# Editing a nanobody against a Caldilineae acylphosphatase

The target was an acylphosphatase from Caldilineae.

Target sequence: MSQDATQSPGTSNDARLEARIYGRVQGVGFRYFVLEQAQTLRLTGTVRNVYFPRRMVEVVAEGPRPQLEQFLRALHRGPSMARVEQVDVQWSAARNEFSSFRIV

Starting nanobody (both chains numbered sequentially, with no antibody scheme): QVQLQESGGGLVQAGGSLRLSCAASAADLSLYTAGWYRQAPGKERAAAAAATPRGFTWAADSVKGRFTISRDNAKNTVYLQMNSLKPEDTAVYYCAAQRSTDPGHLYWGQGTQVTVSS

In silico complex, binder last:
């Protein structure tokens, strides 16, 4: 009799979320909002502004999938002064690349 | 500060290909969004393609499917592969780089001429 049926062997480790966020998302406190959310959820990764050729915020985050899903919902909301128009998302397995979450 | 040196321009027949290179020095290009602008005679300089530090790439609609940007961080270099070239692609091509922490400063190379004959 196996107790391992409730814990699938080789099942999900941390995941990786890469997001590109478009809209009125620069100069409105977006990166600090992202940092605060990531710290609350104990995620690691980076957030940065990208200015050319199209302005956007680029986020990479790693951690448990449920926390990343909550984080993604926060990215769609943004801080009060933001207007998030589009969020492009890519999921993959975590690479354990980061030791903290940083604005870069 | 970043110094950028383009190479690979020249004269090519319509339908042909060229590969532009942009080698960086005095800074680590992997920390920069890097890309290519072009300026045709009598026109304003316009973005053609760009690549972010995390590897997202963009290309203008006029060149999408024909131009591919890539980077080799070990060589501190970004490339523009230009295929199926048209006379409309004739322009001076400039390498450009910008760091996310310095939004007011975009570094430029000297430009390299690409001429596509019909």
């Amino acid at each position: 009799m196996s107790q391992d049926a409730t814990q699938s062997p080789g099942t999900s480790n941390d995941a990786r979320l890469e997001a590109r966020i478009y809209g009125r998302v620069q100069g409105v406190g977006f990166r600090y909002f992202v940092l605060e959310q990531a710290q609350t959820l104990r995620l690691t990764g980076t957030v940065r502004n990208v200015y050319f050729p199209r302005r956007m915020v680029e986020v990479v985050a790693e951690g448990p999938r449920p926390q990343l899903e909550q984080f993604l919902r926060a990215l769609h909301r943004g801080p009060s002064m933001a207007r998030v128009e589009q969020v492009d998302v890519q999921w993959s397995a975590a690479r354990n690349e980061f030791s903290s979450f940083r604005i870069v | 500060q970043v110094q950028l040196q383009e190479s690979g321009g020249g004269l090519v027949q319509a339908g042909g290909s060229l590969r532009l290179s942009c080698a960086a020095s005095a800074a680590d290009l992997s920390l920069y969004t890097a890309g290519w602008y072009r300026q045709a005679p009598g026109k304003e300089r316009a973005a053609a393609a760009a690549a972010t530090p995390r590897g997202f790439t963009w290309a203008a609609d006029s060149v999408k499917g024909r131009f591919t940007i890539s980077r080799d961080n070990a060589k501190n270099t970004v490339y523009l592969q230009m295929n199926s070239l048209k006379p409309e692609d004739t322009a001076v091509y400039y390498c450009a780089a910008q760091r996310s922490t310095d939004p007011g400063h975009l570094y430029w190379g000297q430009g390299t001429q690409v001429t596509v004959s019909s």

Every verdict on binding came from a predicted score for the interface, and the structures were likewise computed rather than measured.

## 1. Q98M

Q98M, in the binder's CDR3, was predicted to weaken binding greatly. Gln98 had rested against the target's Tyr51 and Phe52, but with methionine the complex could not be modelled reliably. Methionine has similar reach and lacks the amide, so a polar tip may have mattered even beside aromatic rings. The starting design remained the incumbent, the best so far.

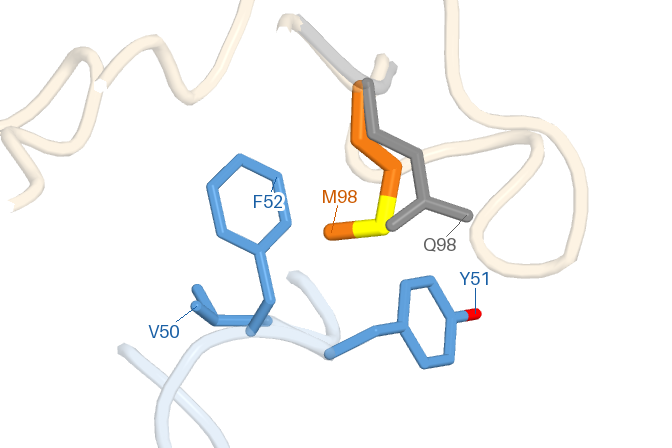
Q98M laid onto the earlier pose near target Val50, Tyr51 and Phe52, with the old side chain gray, the new one orange and target residues blue. Throughout, dashed lines are the polar contacts of just the one model drawn; the text counts only contacts that most of the models share.

## 2. A50F

With A50F in CDR2, predicted binding was much weaker. The binder's Ala50 had touched the target's Pro53 with just a methyl group, and the phenylalanine design yielded no trustworthy pose. The ring was probably too large for the space beside this target loop.

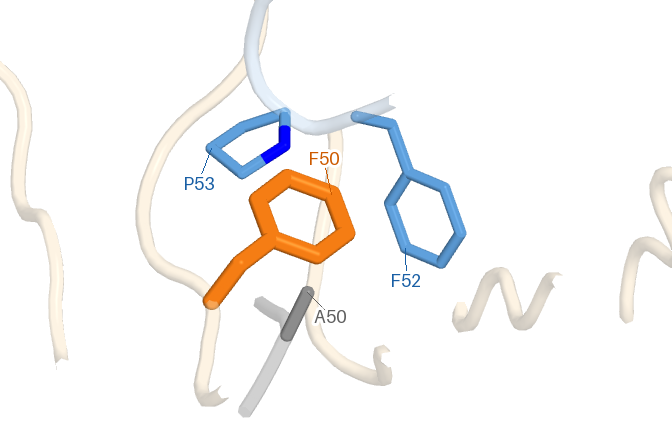
A50F beside target Phe52 and Pro53.

## 3. P53L

P53L, also in CDR2, was far inferior by the score. The binder's Pro53 had leaned on the target's Arg48, whereas the leucine design's position on the target was uncertain. Proline restricts the backbone, so replacing it may have loosened the loop as well as adding bulk.

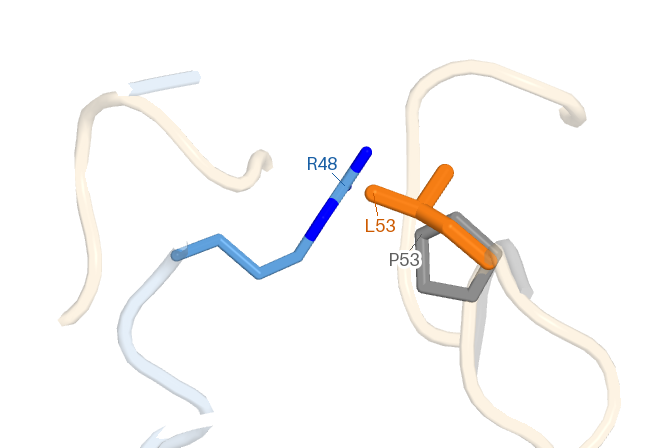
P53L laid onto the earlier pose beside target Arg48.

## 4. R54A

Predicted affinity increased sharply with R54A in CDR2. The binder's Arg54 had touched the target's Glu58, Val60 and Phe98 and formed a salt bridge with Glu97, but it also sat near the target's positively charged Arg16. Alanine kept only the Glu58 contact.

Relief from that repulsion, or from the cost of confining a long charged side chain, plausibly outweighed the lost contacts. A salt bridge alone did not make a residue worth keeping. This design became the incumbent.

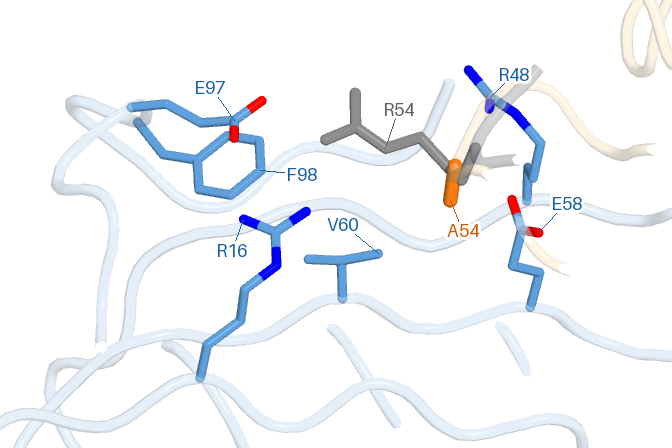
R54A among target Arg16, Arg48, Glu58, Val60, Glu97 and Phe98.

## 5. A50S

A50S was predicted to strengthen binding. The binder's Ser50 met the target's Pro53 as alanine had, while its Ala54 lost contact with the target's Glu58. Serine adds a hydroxyl with little bulk, but no new hydrogen bond appeared, so the contacts left the gain unexplained. The incumbent now carried R54A+A50S.

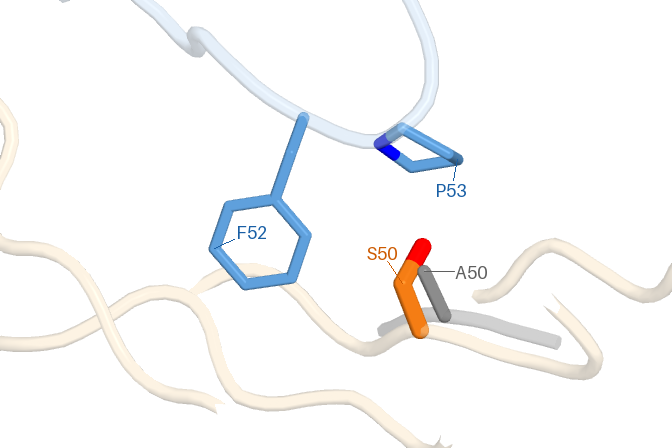
A50S next to target Phe52 and Pro53.

## 6. S50G

The predicted effect of S50G was strongly negative. Where the binder's Ser50 had touched the target's Pro53, glycine made no consistent contact, and the return of the contact between binder Ala54 and target Glu58 did not compensate. Removing the side chain probably left a gap or made this part of CDR2 too flexible.

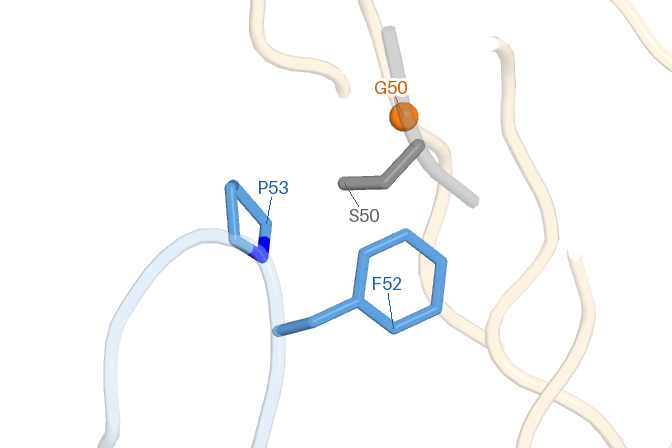
S50G with target Phe52 and Pro53.

## 7. S50I

S50I decreased predicted affinity by a wide margin. Isoleucine kept serine's contact with the target's Pro53 and also reached its Phe52. The binder's Ala54 regained target Glu58, but its Ala96 parted from Phe52. The branched side chain may have nudged that ring out of its seat, so touching more of the target need not mean a better fit.

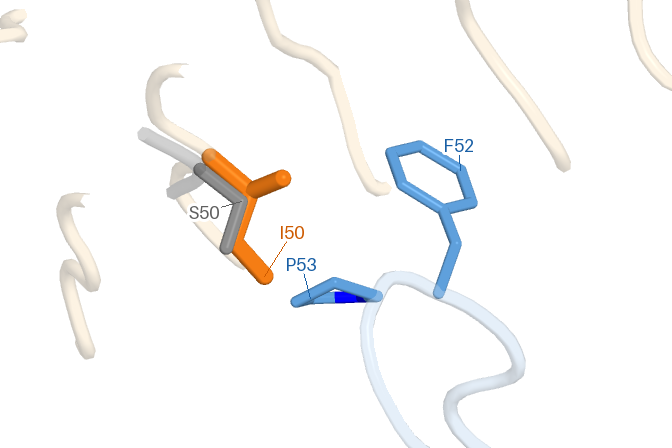
S50I alongside target Phe52 and Pro53.

## 8. T33S

T33S, in CDR1, made predicted binding much weaker. Serine still touched the target's Phe52, as the binder's Thr33 had, but the nanobody shifted on the target. Its Phe56 lost the target's Met56, and its Ala96 lost Phe52. Threonine's extra methyl group appeared to help set the position of the whole binder.

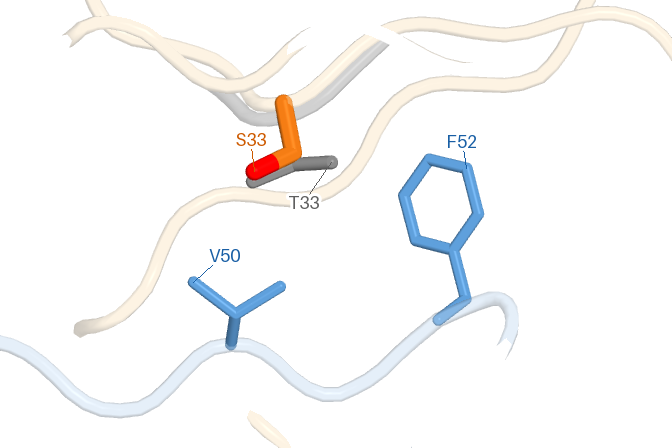
T33S near target Val50 and Phe52.

## 9. G35I

G35I, in CDR1, left predicted binding essentially unchanged. The binder's Gly35 had only grazed the target's Phe52, whereas isoleucine sat against it. Binder Ala47 and Ser50 also met that ring, and Leu31 gained a backbone hydrogen bond to the target's Arg48.

In exchange, the binder's Thr33 and Tyr37 lost Phe52, and its Thr52 lost the target's Val50. The added bulk seemed to trade one set of contacts for an equivalent one, and the incumbent stayed.

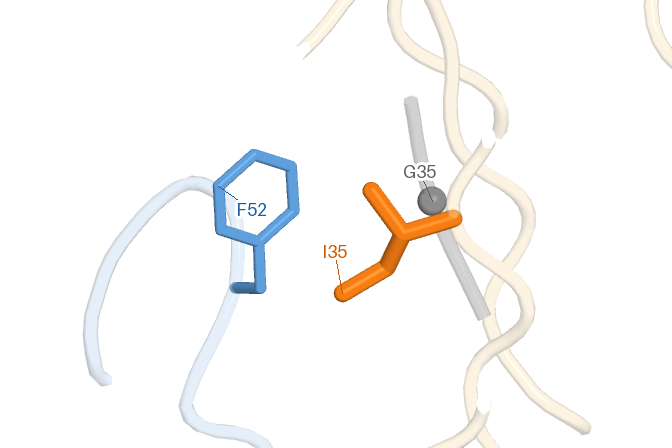
G35I beside target Phe52.

## 10. Q98N

Q98N was inferior by the score. Asparagine preserved the binder's contacts from this position to the target's Tyr51 and Phe52, but its CDR3 neighbours suffered. Ala96 lost Phe52, and Ser100 lost both its contact with the target's Arg48 and its backbone hydrogen bond to Tyr51.

Asparagine carries glutamine's amide on a shorter chain, while methionine had offered the length without the amide. Together, the two designs suggested that this position needed both.

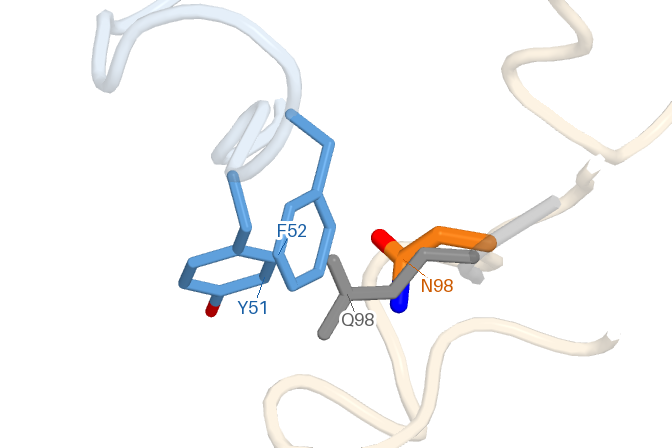
Q98N next to target Tyr51 and Phe52.

## 11. L31G

Predicted affinity decreased with L31G in CDR1. Leucine and glycine alike only brushed the target's Arg48. The binder's Ser100, however, exchanged its hydrogen bond to the backbone of target Val104 for one to the backbone of target Asn49, and its Ala54 regained target Glu58. Leu31 may therefore have acted indirectly, by supporting the shape of the binding loops.

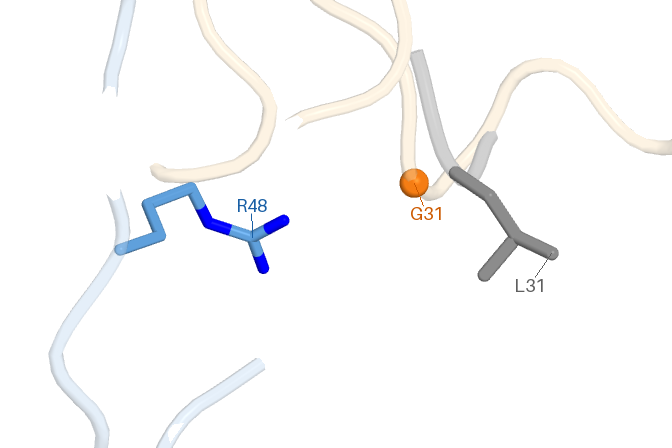
L31G near target Arg48.

## 12. A97V

A97V, at the base of CDR3, had a negative predicted effect. Neither alanine nor valine made more than glancing contact with the target's Phe52. The binder's neighbouring Ala96 lost its contact with that ring, although Ala54 again reached target Glu58. Valine's branching may have distorted the start of the loop.

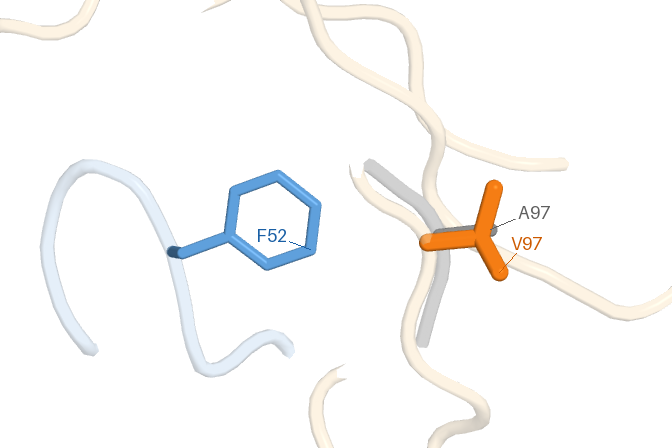
A97V with target Phe52.

## 13. W58V

W58V, in CDR2, was predicted to weaken binding substantially. Valine still touched the target's Pro53, but with far less surface than the binder's Trp58 could offer. Binder Ser50 gained a contact with target Phe52 and a hydrogen bond to its backbone, while binder Gln98 lost that residue. The binder's Phe56 swapped the target's Met56 for Glu18.

Aromatic rings stack well against proline, and the new contacts apparently could not replace tryptophan's broad face.

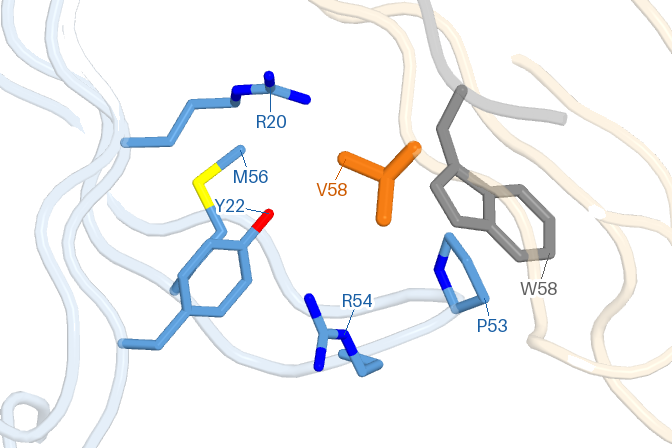
W58V among target Arg20, Tyr22, Pro53, Arg54 and Met56.

## 14. S50T

With S50T, predicted binding was weaker. Like isoleucine, threonine touched the target's Phe52 as well as Pro53, and again the binder's Ala96 lost Phe52 while Ala54 regained target Glu58. Threonine keeps serine's hydroxyl, so its added methyl was the likely problem. The penalty was milder than with isoleucine, consistent with a site that had room only for a small, unbranched side chain.

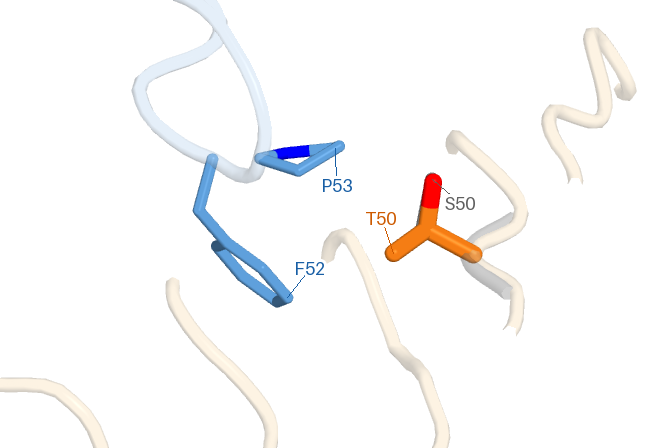
S50T beside target Phe52 and Pro53.

## 15. S100I

S100I, in CDR3, caused a large decrease in predicted affinity. The binder's Ser100 had touched the target's Arg48, made a backbone hydrogen bond with Tyr51 and hydrogen-bonded to the backbone of Val104. No dependable binding arrangement emerged for isoleucine. Its bulky side chain cannot form hydrogen bonds and probably did not fit this polar spot.

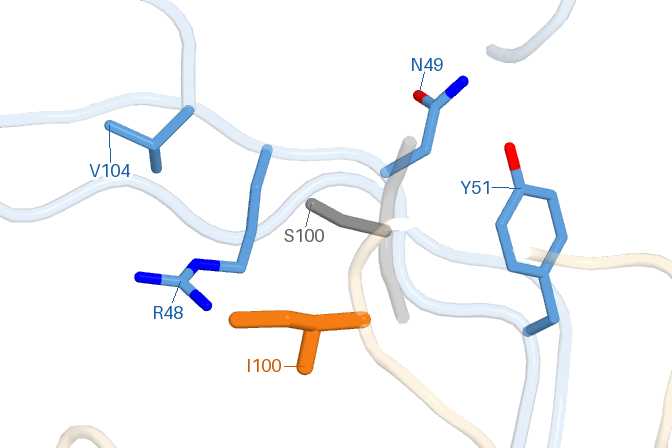
S100I among target Arg48, Asn49, Tyr51 and Val104.

## 16. R99E

The charge reversal R99E, in CDR3, was far inferior by the score. Both side chains made only marginal contact with the target's Tyr51. The binder's Phe56 lost target Met56, while its Ser50 gained target Phe52 and its Ala54 regained target Glu58. These small changes did not account for so large a drop, though Arg99 may have helped to organize CDR3.

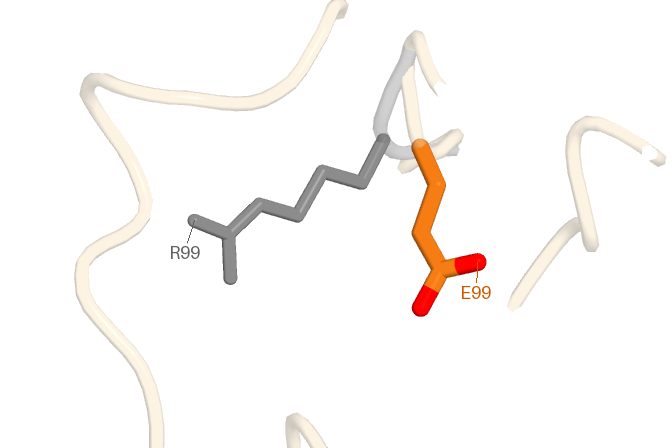
R99E, with no target residue close enough to be drawn.

## 17. G104N

With G104N in CDR3, predicted binding was stronger. Neither the binder's Gly104 nor the asparagine replacing it had a lasting contact with the target, so the interface offered no direct explanation. Asparagine tolerates some of the backbone shapes that glycine adopts while being less flexible, and it may have steadied the loop. This design became the incumbent.

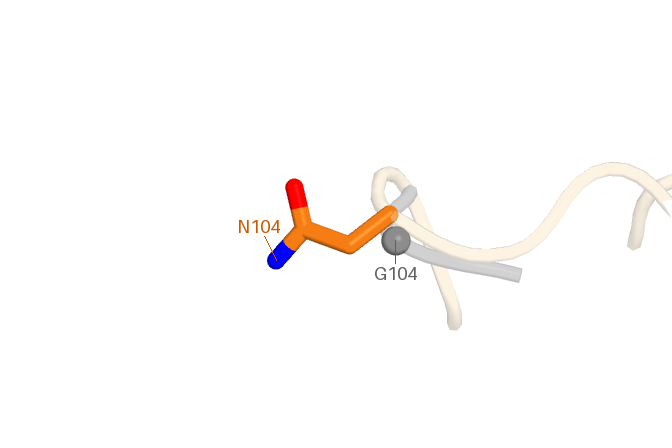
G104N, with no target residue near enough to be shown.

## The best design

The best design overall carried R54A+A50S+G104N. It was far superior to the starting nanobody by the score, and its interface was predicted with confidence.

Its sequence: QVQLQESGGGLVQAGGSLRLSCAASAADLSLYTAGWYRQAPGKERAAAASATPAGFTWAADSVKGRFTISRDNAKNTVYLQMNSLKPEDTAVYYCAAQRSTDPNHLYWGQGTQVTVSS

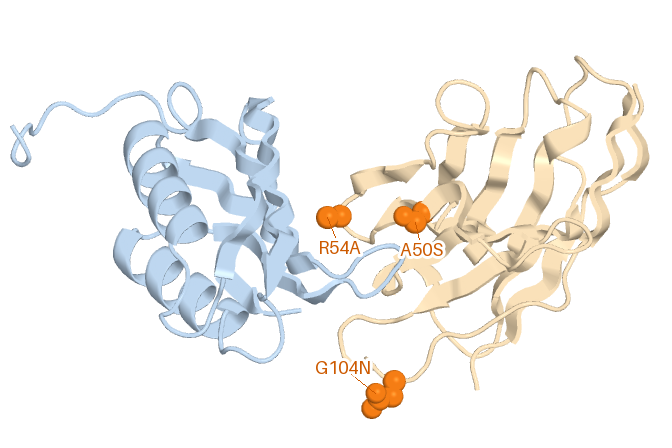
The whole final complex, with the target pale blue, the binder pale orange and the side chains that differ from the start as orange spheres.

## What this target wants from a binder

The predictions favored a close fit around the target's loop of Tyr51, Phe52 and Pro53. In the best design, the binder's Thr33, Tyr37, Ala96, Gln98 and Leu106 surrounded Phe52, its Gln98 and Pro103 met Tyr51, and its Trp58 lay against the target's Pro53. Binder Ser100 hydrogen-bonded to target Tyr51 and Val104. On the target's strands, the binder's Thr52 touched Val50 and hydrogen-bonded to Glu58, its Pro53 met Arg48, and its Phe56 met Arg20 and Met56.

Among the side chains tried on the binder, the predictions preferred threonine at 33, proline at 53, a broad aromatic at 58, glutamine's full-length amide at 98 and a small polar residue at 100. Position 50 needed a small, unbranched side chain, with serine best. At 54, near the target's Arg16, alanine was much preferred to arginine. Residues with little or no target contact also counted, with Leu31, Ala97, Arg99 and Asn104 each favored over the one alternative tried.

The predictions argued against bulk at binder positions 50, 53, 97 and 100, against trimming 31, 33, 50, 58 or 98, and against reversing the charge at 99. Extra contact with the target's Phe52 was no advantage in itself, and none of the edits that were kept added a direct contact from the edited residue.